The target is an archaeal flavodoxin-like domain-containing protein.

Target sequence: MKILIAYYSETGNTKQVAEAIYEEASRDHDVELVELQDVSIDALSNSQLVFLGTPCHDADLAKSLKRFLAILPENPDFILAGFFTHAVYMPEETSRRKELYEKWAGKCVSSFERVCQEKSIKLLGYFHCCGSPSPPIETFIHQVIITSAEEWKEYLSEIRKHPNFEDLQNAKDFARTIIRRSDHHRKQINPFPPRSLNL

Starting binder sequence: MREYLALYLEIERRVIAGEISQAEFKREFDKLMAKIRRELPAGGDEQSHILWVLEQLYPALLRMAEEDARRRARQ

Modelled complex:
Amino acid sequence: MKILIAYYSETGNTKQVAEAIYEEASRDHDVELVELQDVSIDALSNSQLVFLGTPCHDADLAKSLKRFLAILPENPDFILAGFFTHAVYMPEETSRRKELYEKWAGKCVSSFERVCQEKSIKLLGYFHCCGSPSPPIETFIHQVIITSAEEWKEYLSEIRKHPNFEDLQNAKDFARTIIRRSDHHRKQINPFPPRSLNL
Amino acid sequence: MREYLALYLEIERRVIAGEISQAEFKREFDKLMAKIRRELPAGGDEQSHILWVLEQLYPALLRMAEEDARRRARQ
């Protein structure tokens, strides 16, 4: 199977996730790893499975990825999977962390789903994890999102470790799961609804 | 990107410390925004992201400056 992994990364967090997906997928498949601005029409048209990734900007996908999604053909032959990194919390631990995730990163999922639904693109799922914020993003989070000094200290010490080893292992598990689902879908020619991958 | 953050943090420090008026703060903030628009690629991811972040920070800083001014007046 021919697999394309295309990503935008500003500070390297999303690149690390893309590289983990590439490492896992390359074990048994013909895989191309490229930055989003370097994706060719030939690479896209020759691919059976496409992974698209970006950091979360402005609570949503980065603009370059949103523009790339907007120009995708209708009903293409490839299957899509998404991934993104963000500097808020993972949503599973508490209701407060879920609320912050939804507010400051939740549009990433919606943007993948909306475009894929509009263009009849098969979306098999998406992966996300935390990544280390750049200094302007640290200031934004401190002043606007996490304003308690005690919570800020705790958050900052933890977020700077991400993406960590476990995050990258989870990205590899995601890649393996999506590849298996893509292979199964192609053999049965059955559309599956998009899914969120929870480890 | 660190250059713009350093400029922002200096403006923030001055307005909260009461060294410049809120009108002067707005002018300095607008100059920073214009500098970013001029120097980063138009519509690029970096320009769009930093401009959005600064737009979210501006009202929070005004509120913090007003709170500090009220605190100083009570002392």
């Amino acid at each position: 199977m021919k697999i394309l992994i295309a990503y935008y990364s500003e500070t390297g967090n999303t690149k690390q996730v893309a590289e983990a997906i590439y490492e896992e997928a390359s074990r048994d498949h013909d895989v191309e790893l490229v930055e989003l601005q370097d994706v060719s029409i030939d690479a896209l048209s020759n691919s059976q499975l496409v992974f698209l990734g970006t950091p979360c900007h402005d609570a949503d996908l980065a603009k370059s990825l949103k523009r790339f999604l907007a120009i995708l053909p209708e009903n293409p032959d490839f299957i899509l999977a998404g991934f993104f990194t963000h500097a808020v919390y993972m949503p599973e631990e508490t209701s407060r962390r879920k609320e912050l995730y939804e507010k400051w990163a939740g549009k990433c999922v919606s943007s993948f789903e909306r475009v894929c639904q509009e263009k009849s693109i098969k979306l098999l799922g998406y992966f996300h994890c935390c990544g280390s914020p750049s200094p302007p993003i640290e200031t934004f989070i401190h002043q606007v999102i996490i304003t308690s000094a005690e919570e800020w200290k705790e958050y900052l010490s933890e977020i700077r470790k991400h993406p960590n080893f476990e995050d990258l292992q989870n990205a590899k598990d995601f890649a393996r799961t999506i590849i298996r689902r893509s292979d199964h879908h192609r053999k049965q020619i059955n559309p599956f609804p998009p899914r969120s991958l929870n480890l | 990107m660190r250059e713009y953050l350093a400029l922002y943090l200096e403006i923030e420090r001055r307005v909260i410390a009461g060294e410049i008026s809120q009108a002067e703060f707005k002018r300095e903030f607008d100059k920073l925004m214009a500098k970013i628009r001029r120097e980063l690629p138009a519509g690029g991811d970096e320009q769009s992201h930093i401009l959005w972040v600064l737009e979210q920070l501006y009202p929070a800083l005004l509120r913090m400056a007003e709170e500090d001014a009220r605190r100083r007046a009570r002392q």

Every structure and binding outcome described here is a computational prediction, not a measurement.

## Candidate 1: position 48

Substituting S to V at position 48, in helix 3 of the binder, is predicted to hurt binding. Neither this candidate nor the starting design can be placed reliably on the target, so contacts cannot explain the result. Valine lacks the hydrogen-bonding hydroxyl of serine, which may matter here. The starting design remains the current lead.

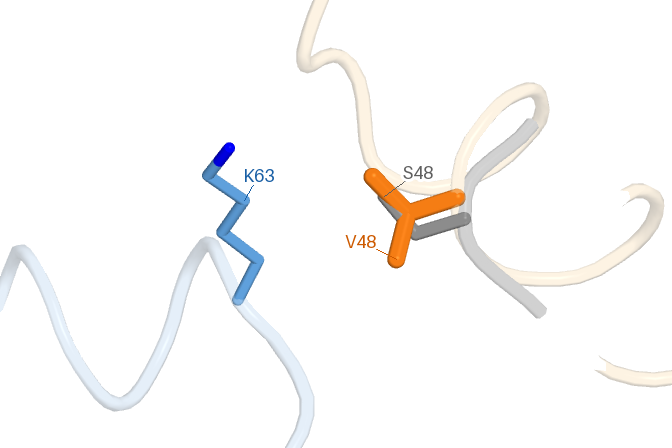
S to V at binder position 48, with the old side chain in gray, the new one in orange and target K63 in blue. Dashes in these pictures mark polar contacts in a single prediction; some don't hold up in repeat predictions, and the text doesn't count them.

## Candidate 2: position 45

The substitution D to S at position 45, also in helix 3, is computed to disfavor binding. The binding mode is uncertain both before and after the change. Serine is shorter than aspartate and uncharged, so a loss of reach or charge is a possible cause. The substitution is not retained.

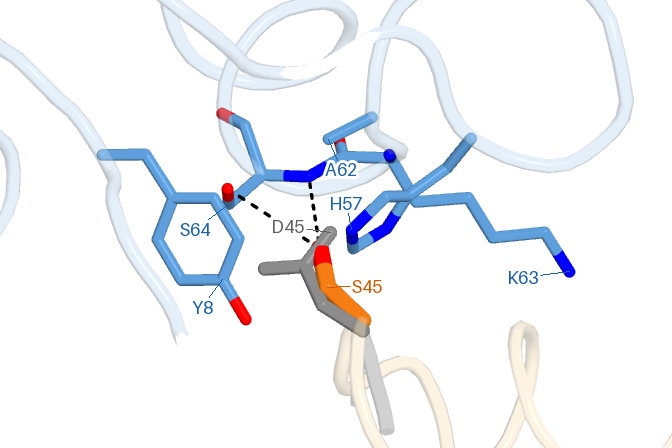
D to S at binder position 45, shown with target Y8, H57, A62, K63 and S64.

## Candidate 3: position 1

The sequence containing M to Y at position 1, in the binder's N-terminal loop, is expected to bind about as tightly as the current lead. Exchanging a flexible side chain for an aromatic ring leaves the placement unresolved, with no dependable contacts to compare. The binder keeps M1.

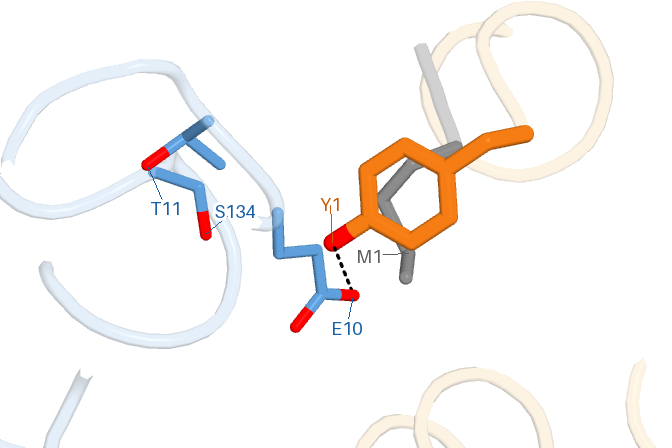
M to Y at binder position 1, with the old binder superposed on the new pose beside target E10, T11 and S134.

## Candidate 4: position 57

Changing L to M at position 57, in helix 3, appears in the predictions to help binding. The binder, previously without a reliable placement, now adopts a defined one in which its M57 rests against target F140. Both side chains are hydrophobic, but methionine is unbranched and more flexible, and may fit against the aromatic ring more easily than leucine. This candidate becomes the current lead.

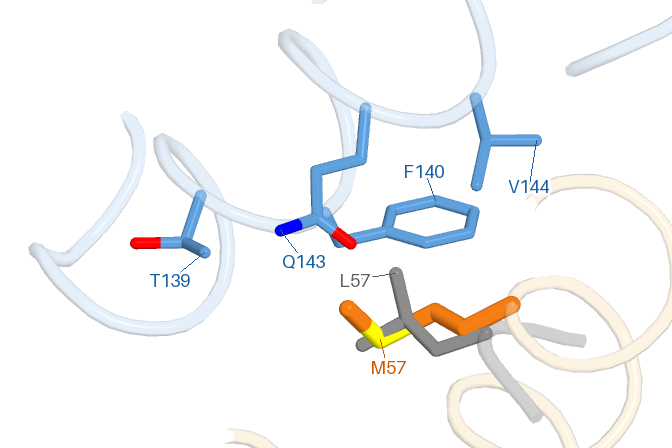
L to M at binder position 57, shown with target T139, F140, Q143 and V144.

## Candidate 5: position 45

Within helix 3, D to P at position 45 is predicted to disfavor binding strongly. In the current lead, binder D45 lies against target Y8 and S64, and hydrogen bonds to the backbone of K63 and S64 as well as to the S64 side chain. With proline, the complex is no longer well defined. Proline cannot reproduce these bonds and may also distort the local backbone. Since serine also fares worse than aspartate, the carboxylate itself is probably what this site favors. D45 is kept.

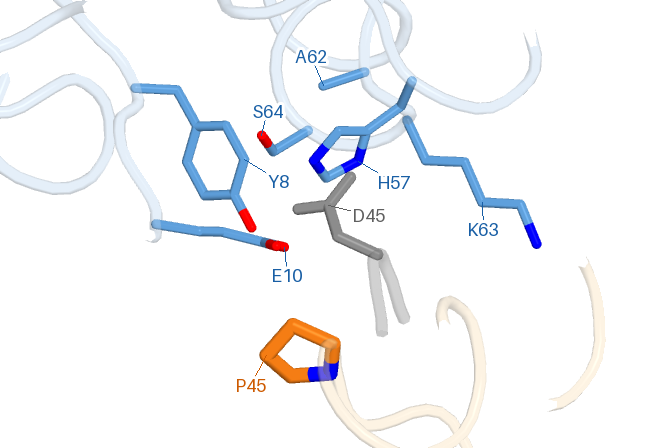
D to P at binder position 45, shown with target Y8, E10, H57, A62, K63 and S64.

## Candidate 6: position 61

The sequence carrying L to S at position 61, further along helix 3, is modelled as binding more tightly. Binder L61 has no consistent contact with the target, whereas S61 just grazes target Q143. A small polar residue may suit the neighborhood of that amide better than leucine, although so faint a contact does not fully explain the gain. S61 joins M57 in the current lead.

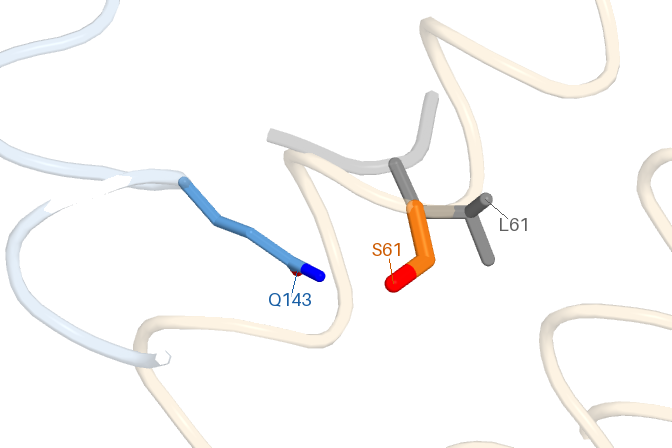
L to S at binder position 61, shown with target Q143.

## Candidate 7: position 57

Substituting M to Y at position 57 is expected to hurt binding severely. Binder M57 sits against target F140, and with tyrosine in its place the binder loses its defined position altogether. The rigid, bulky ring probably cannot adapt to the space that methionine fills. Together with the leucine result, this suggests that the site favors a slender, flexible side chain. The current lead retains M57.

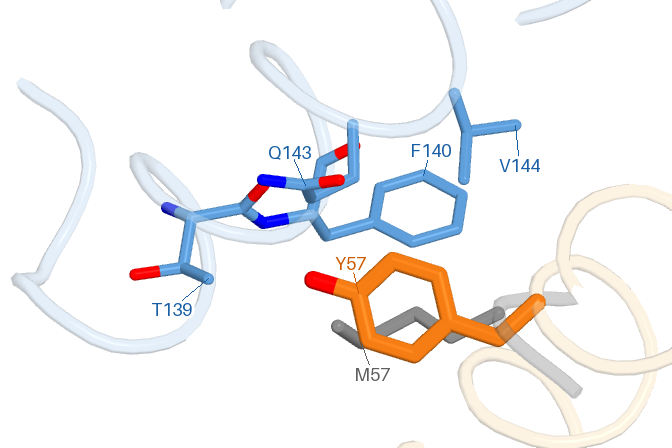
M to Y at binder position 57, shown with target T139, F140, Q143 and V144.

## Candidate 8: position 2

The substitution R to V at position 2, at the start of helix 1, has a neutral influence on predicted binding. Binder R2 only brushes target P136, while V2 settles against it. Valine is a reasonable partner for the nonpolar proline ring, but the closer contact brings no evident advantage, and the substitution is not carried forward.

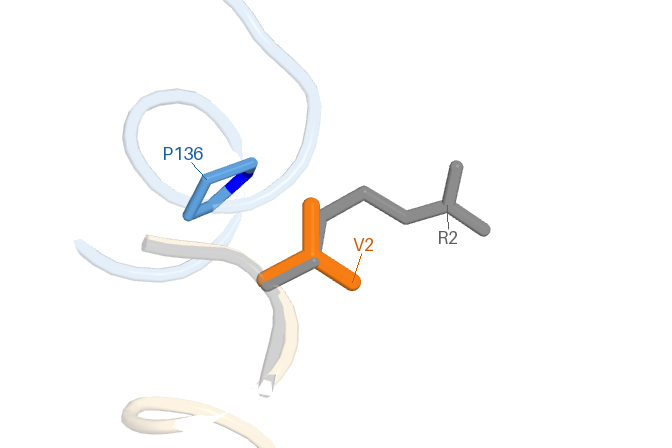
R to V at binder position 2, shown with target P136.

## Candidate 9: position 64

With M to L at position 64, in helix 3, the binder is computed to hold the target with essentially unchanged tightness. Binder M64 makes a marginal contact with target Q143, and L64 has no persistent contact at all. Losing so light an interaction apparently costs little. The current lead keeps M64.

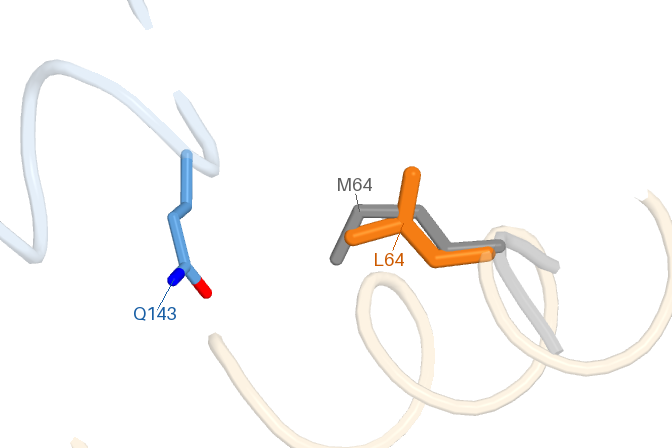
M to L at binder position 64, shown with target Q143.

## Candidate 10: position 53

Changing V to E at position 53, in helix 3, is predicted to hurt binding greatly. Binder V53 presses against target F140, whereas the glutamate variant has no dependable binding mode. The likely reason is that a carboxylate would have to shed water to lie against the phenyl ring, which offers it no compensating charge. V53 stays in the current lead.

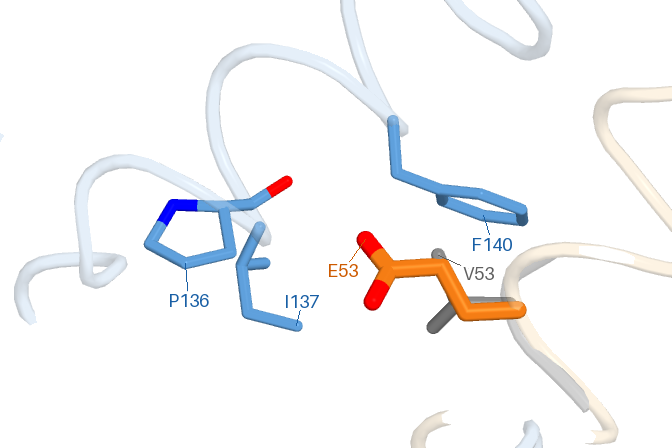
V to E at binder position 53, shown with target P136, I137 and F140.

## Candidate 11: position 12

Within helix 1, E to Q at position 12 strongly favors binding in the predictions. Both residues hydrogen bond to target Q143, and after the change binder M64 also lies firmly against Q143. Glutamine preserves the shape of glutamate but drops the charge, and its amide can both donate and accept hydrogen bonds. It may therefore keep the polar link at a lower cost of desolvation. This candidate, carrying Q12, M57 and S61, becomes the current lead.

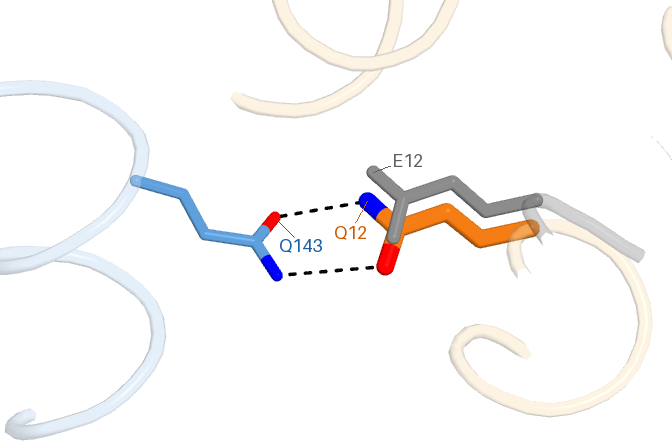
E to Q at binder position 12, shown with target Q143.

## Candidate 12: position 5

The sequence containing L to M at position 5, in helix 1, is expected to bind the target more tightly. Binder L5 contacts target P136 and T139, while M5 keeps only the contact with P136. The contacts alone thus do not explain the improvement, though the more flexible methionine may sit against the proline with less strain. M5 is added to the current lead.

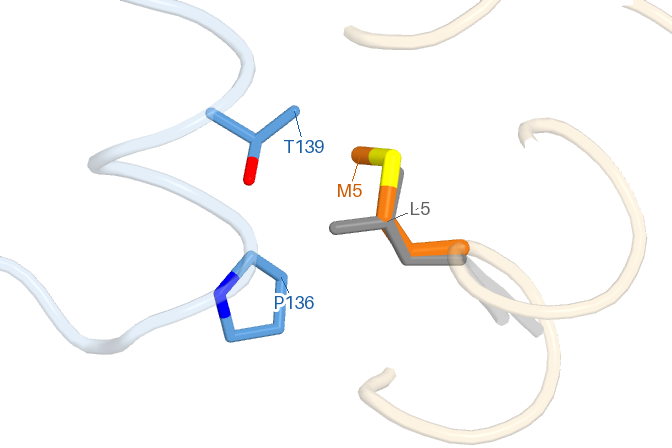
L to M at binder position 5, shown with target P136 and T139.

## Candidate 13: position 52

Substituting W to Y at position 52, in helix 3, seems not to matter for modelled binding. Binder W52 lies against target D58, W104 and F140. The smaller tyrosine maintains contact with D58 and W104 but no longer reaches F140, which suggests that a single aromatic ring supplies most of what this site needs. The current lead keeps W52.

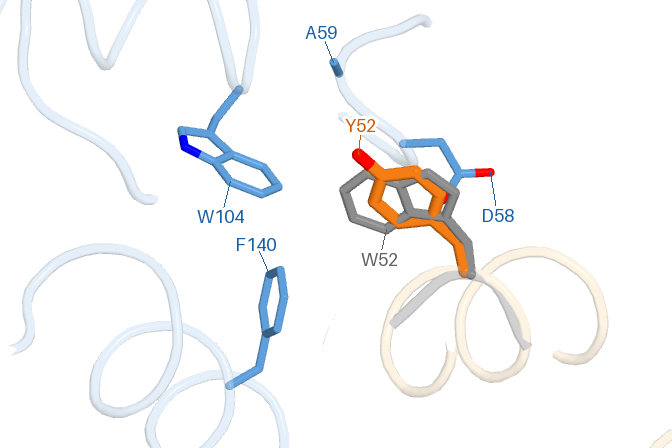
W to Y at binder position 52, shown with target D58, A59, W104 and F140.

## Candidate 14: position 12

The substitution Q to L at position 12 is computed to disfavor binding. Binder Q12 hydrogen bonds to target Q143, whereas leucine has no polar group and only skims that residue. Leucine is uncharged, as glutamine is, so the absence of charge is apparently not enough: the site seems to reward a side chain that is both neutral and able to hydrogen bond. Q12 is retained.

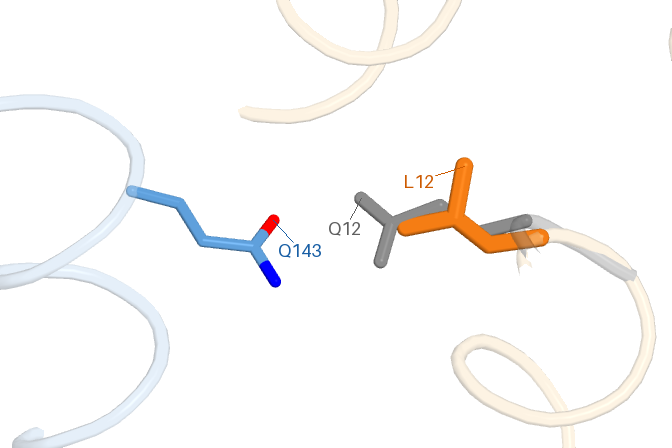
Q to L at binder position 12, shown with target Q143.

## Candidate 15: position 52

The sequence carrying W to F at position 52 is predicted to bind about as tightly as the current lead. Like tyrosine, phenylalanine keeps the contacts with target D58 and W104 and gives up the one with F140. Binder Q56 also comes to rest against target W104, which may offset that loss. Neither the indole nitrogen nor the tyrosine hydroxyl appears necessary here. With no gain from the change, W52 remains.

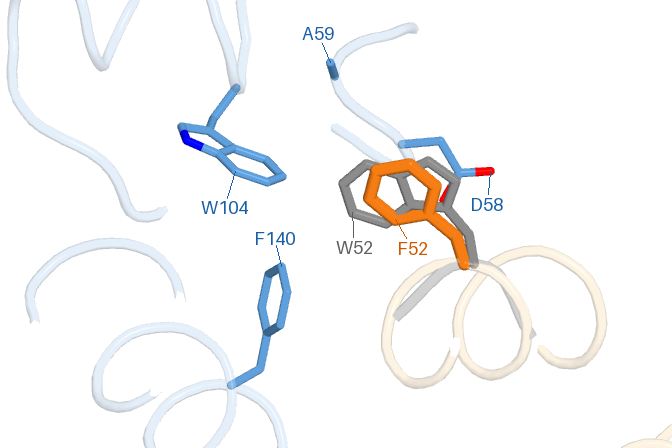
W to F at binder position 52, shown with target D58, A59, W104 and F140.

## Candidate 16: position 64

Changing M to Q at position 64 appears to make little difference to computed binding. Binder M64 lies against target Q143 in the current lead, while the more polar Q64 forms no lasting contact with the target. In agreement with the leucine variant, this implies that position 64 contributes little, and that its closer contact is unlikely to be the main benefit of Q12. The substitution is not adopted.

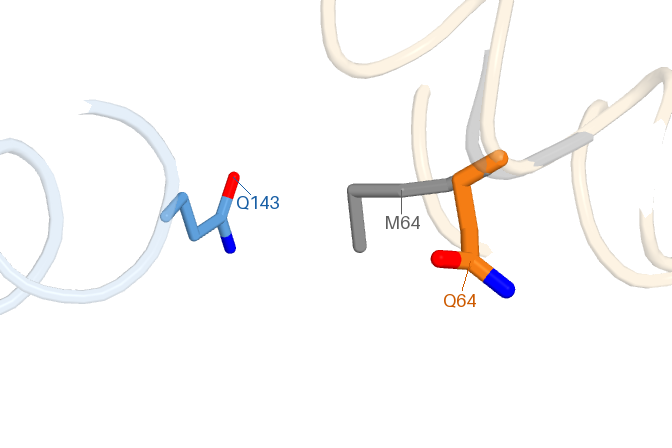
M to Q at binder position 64, shown with target Q143.

## Final design and interface preferences

The best design overall is candidate 12, which combines L to M at position 5, E to Q at position 12, L to M at position 57 and L to S at position 61. It is predicted to bind far better than the starting design, and its interface is modelled with confidence.

Final binder sequence: MREYMALYLEIQRRVIAGEISQAEFKREFDKLMAKIRRELPAGGDEQSHILWVLEQMYPASLRMAEEDARRRARQ

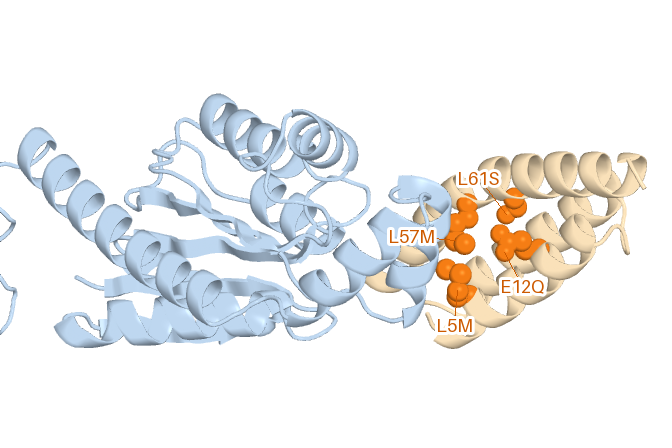
The whole final complex, with the target in pale blue, the binder in pale orange and the side chains that differ from the starting design as orange spheres.

The predictions favor a binder whose helix 3 covers target F140, here through W52, V53, Q56 and M57. Position 53 is well served by a small nonpolar residue, and position 57 by flexible methionine in preference to leucine or tyrosine. Position 52, which also meets target D58 and W104, accepts tryptophan, tyrosine or phenylalanine about equally.

Near the start of that helix, the favored chemistry is polar. Binder D45 hydrogen bonds to target K63 and S64, and binder S48 to target K63, a bond that may explain the preference for serine over valine. The backbone of binder G43 bonds to target R67, and binder H49 lies against target H57 and I137, although no candidate tests these two positions.

At the binder's N-terminal end, M1, M5 and L9 lay hydrophobic side chains along target P136, I137 and T139, with methionine preferred to leucine at position 5. Around target Q143, the predictions favor a neutral amide at binder position 12 and serine over leucine at position 61. Binder positions 2 and 64 tolerate the alternatives examined.

For predicted binding, the changes most worth avoiding are a negative charge at position 12 or 53, a bulky ring at position 57 and proline at position 45, followed by other substitutions that remove the hydrogen-bonding groups of binder Q12, D45 or S48.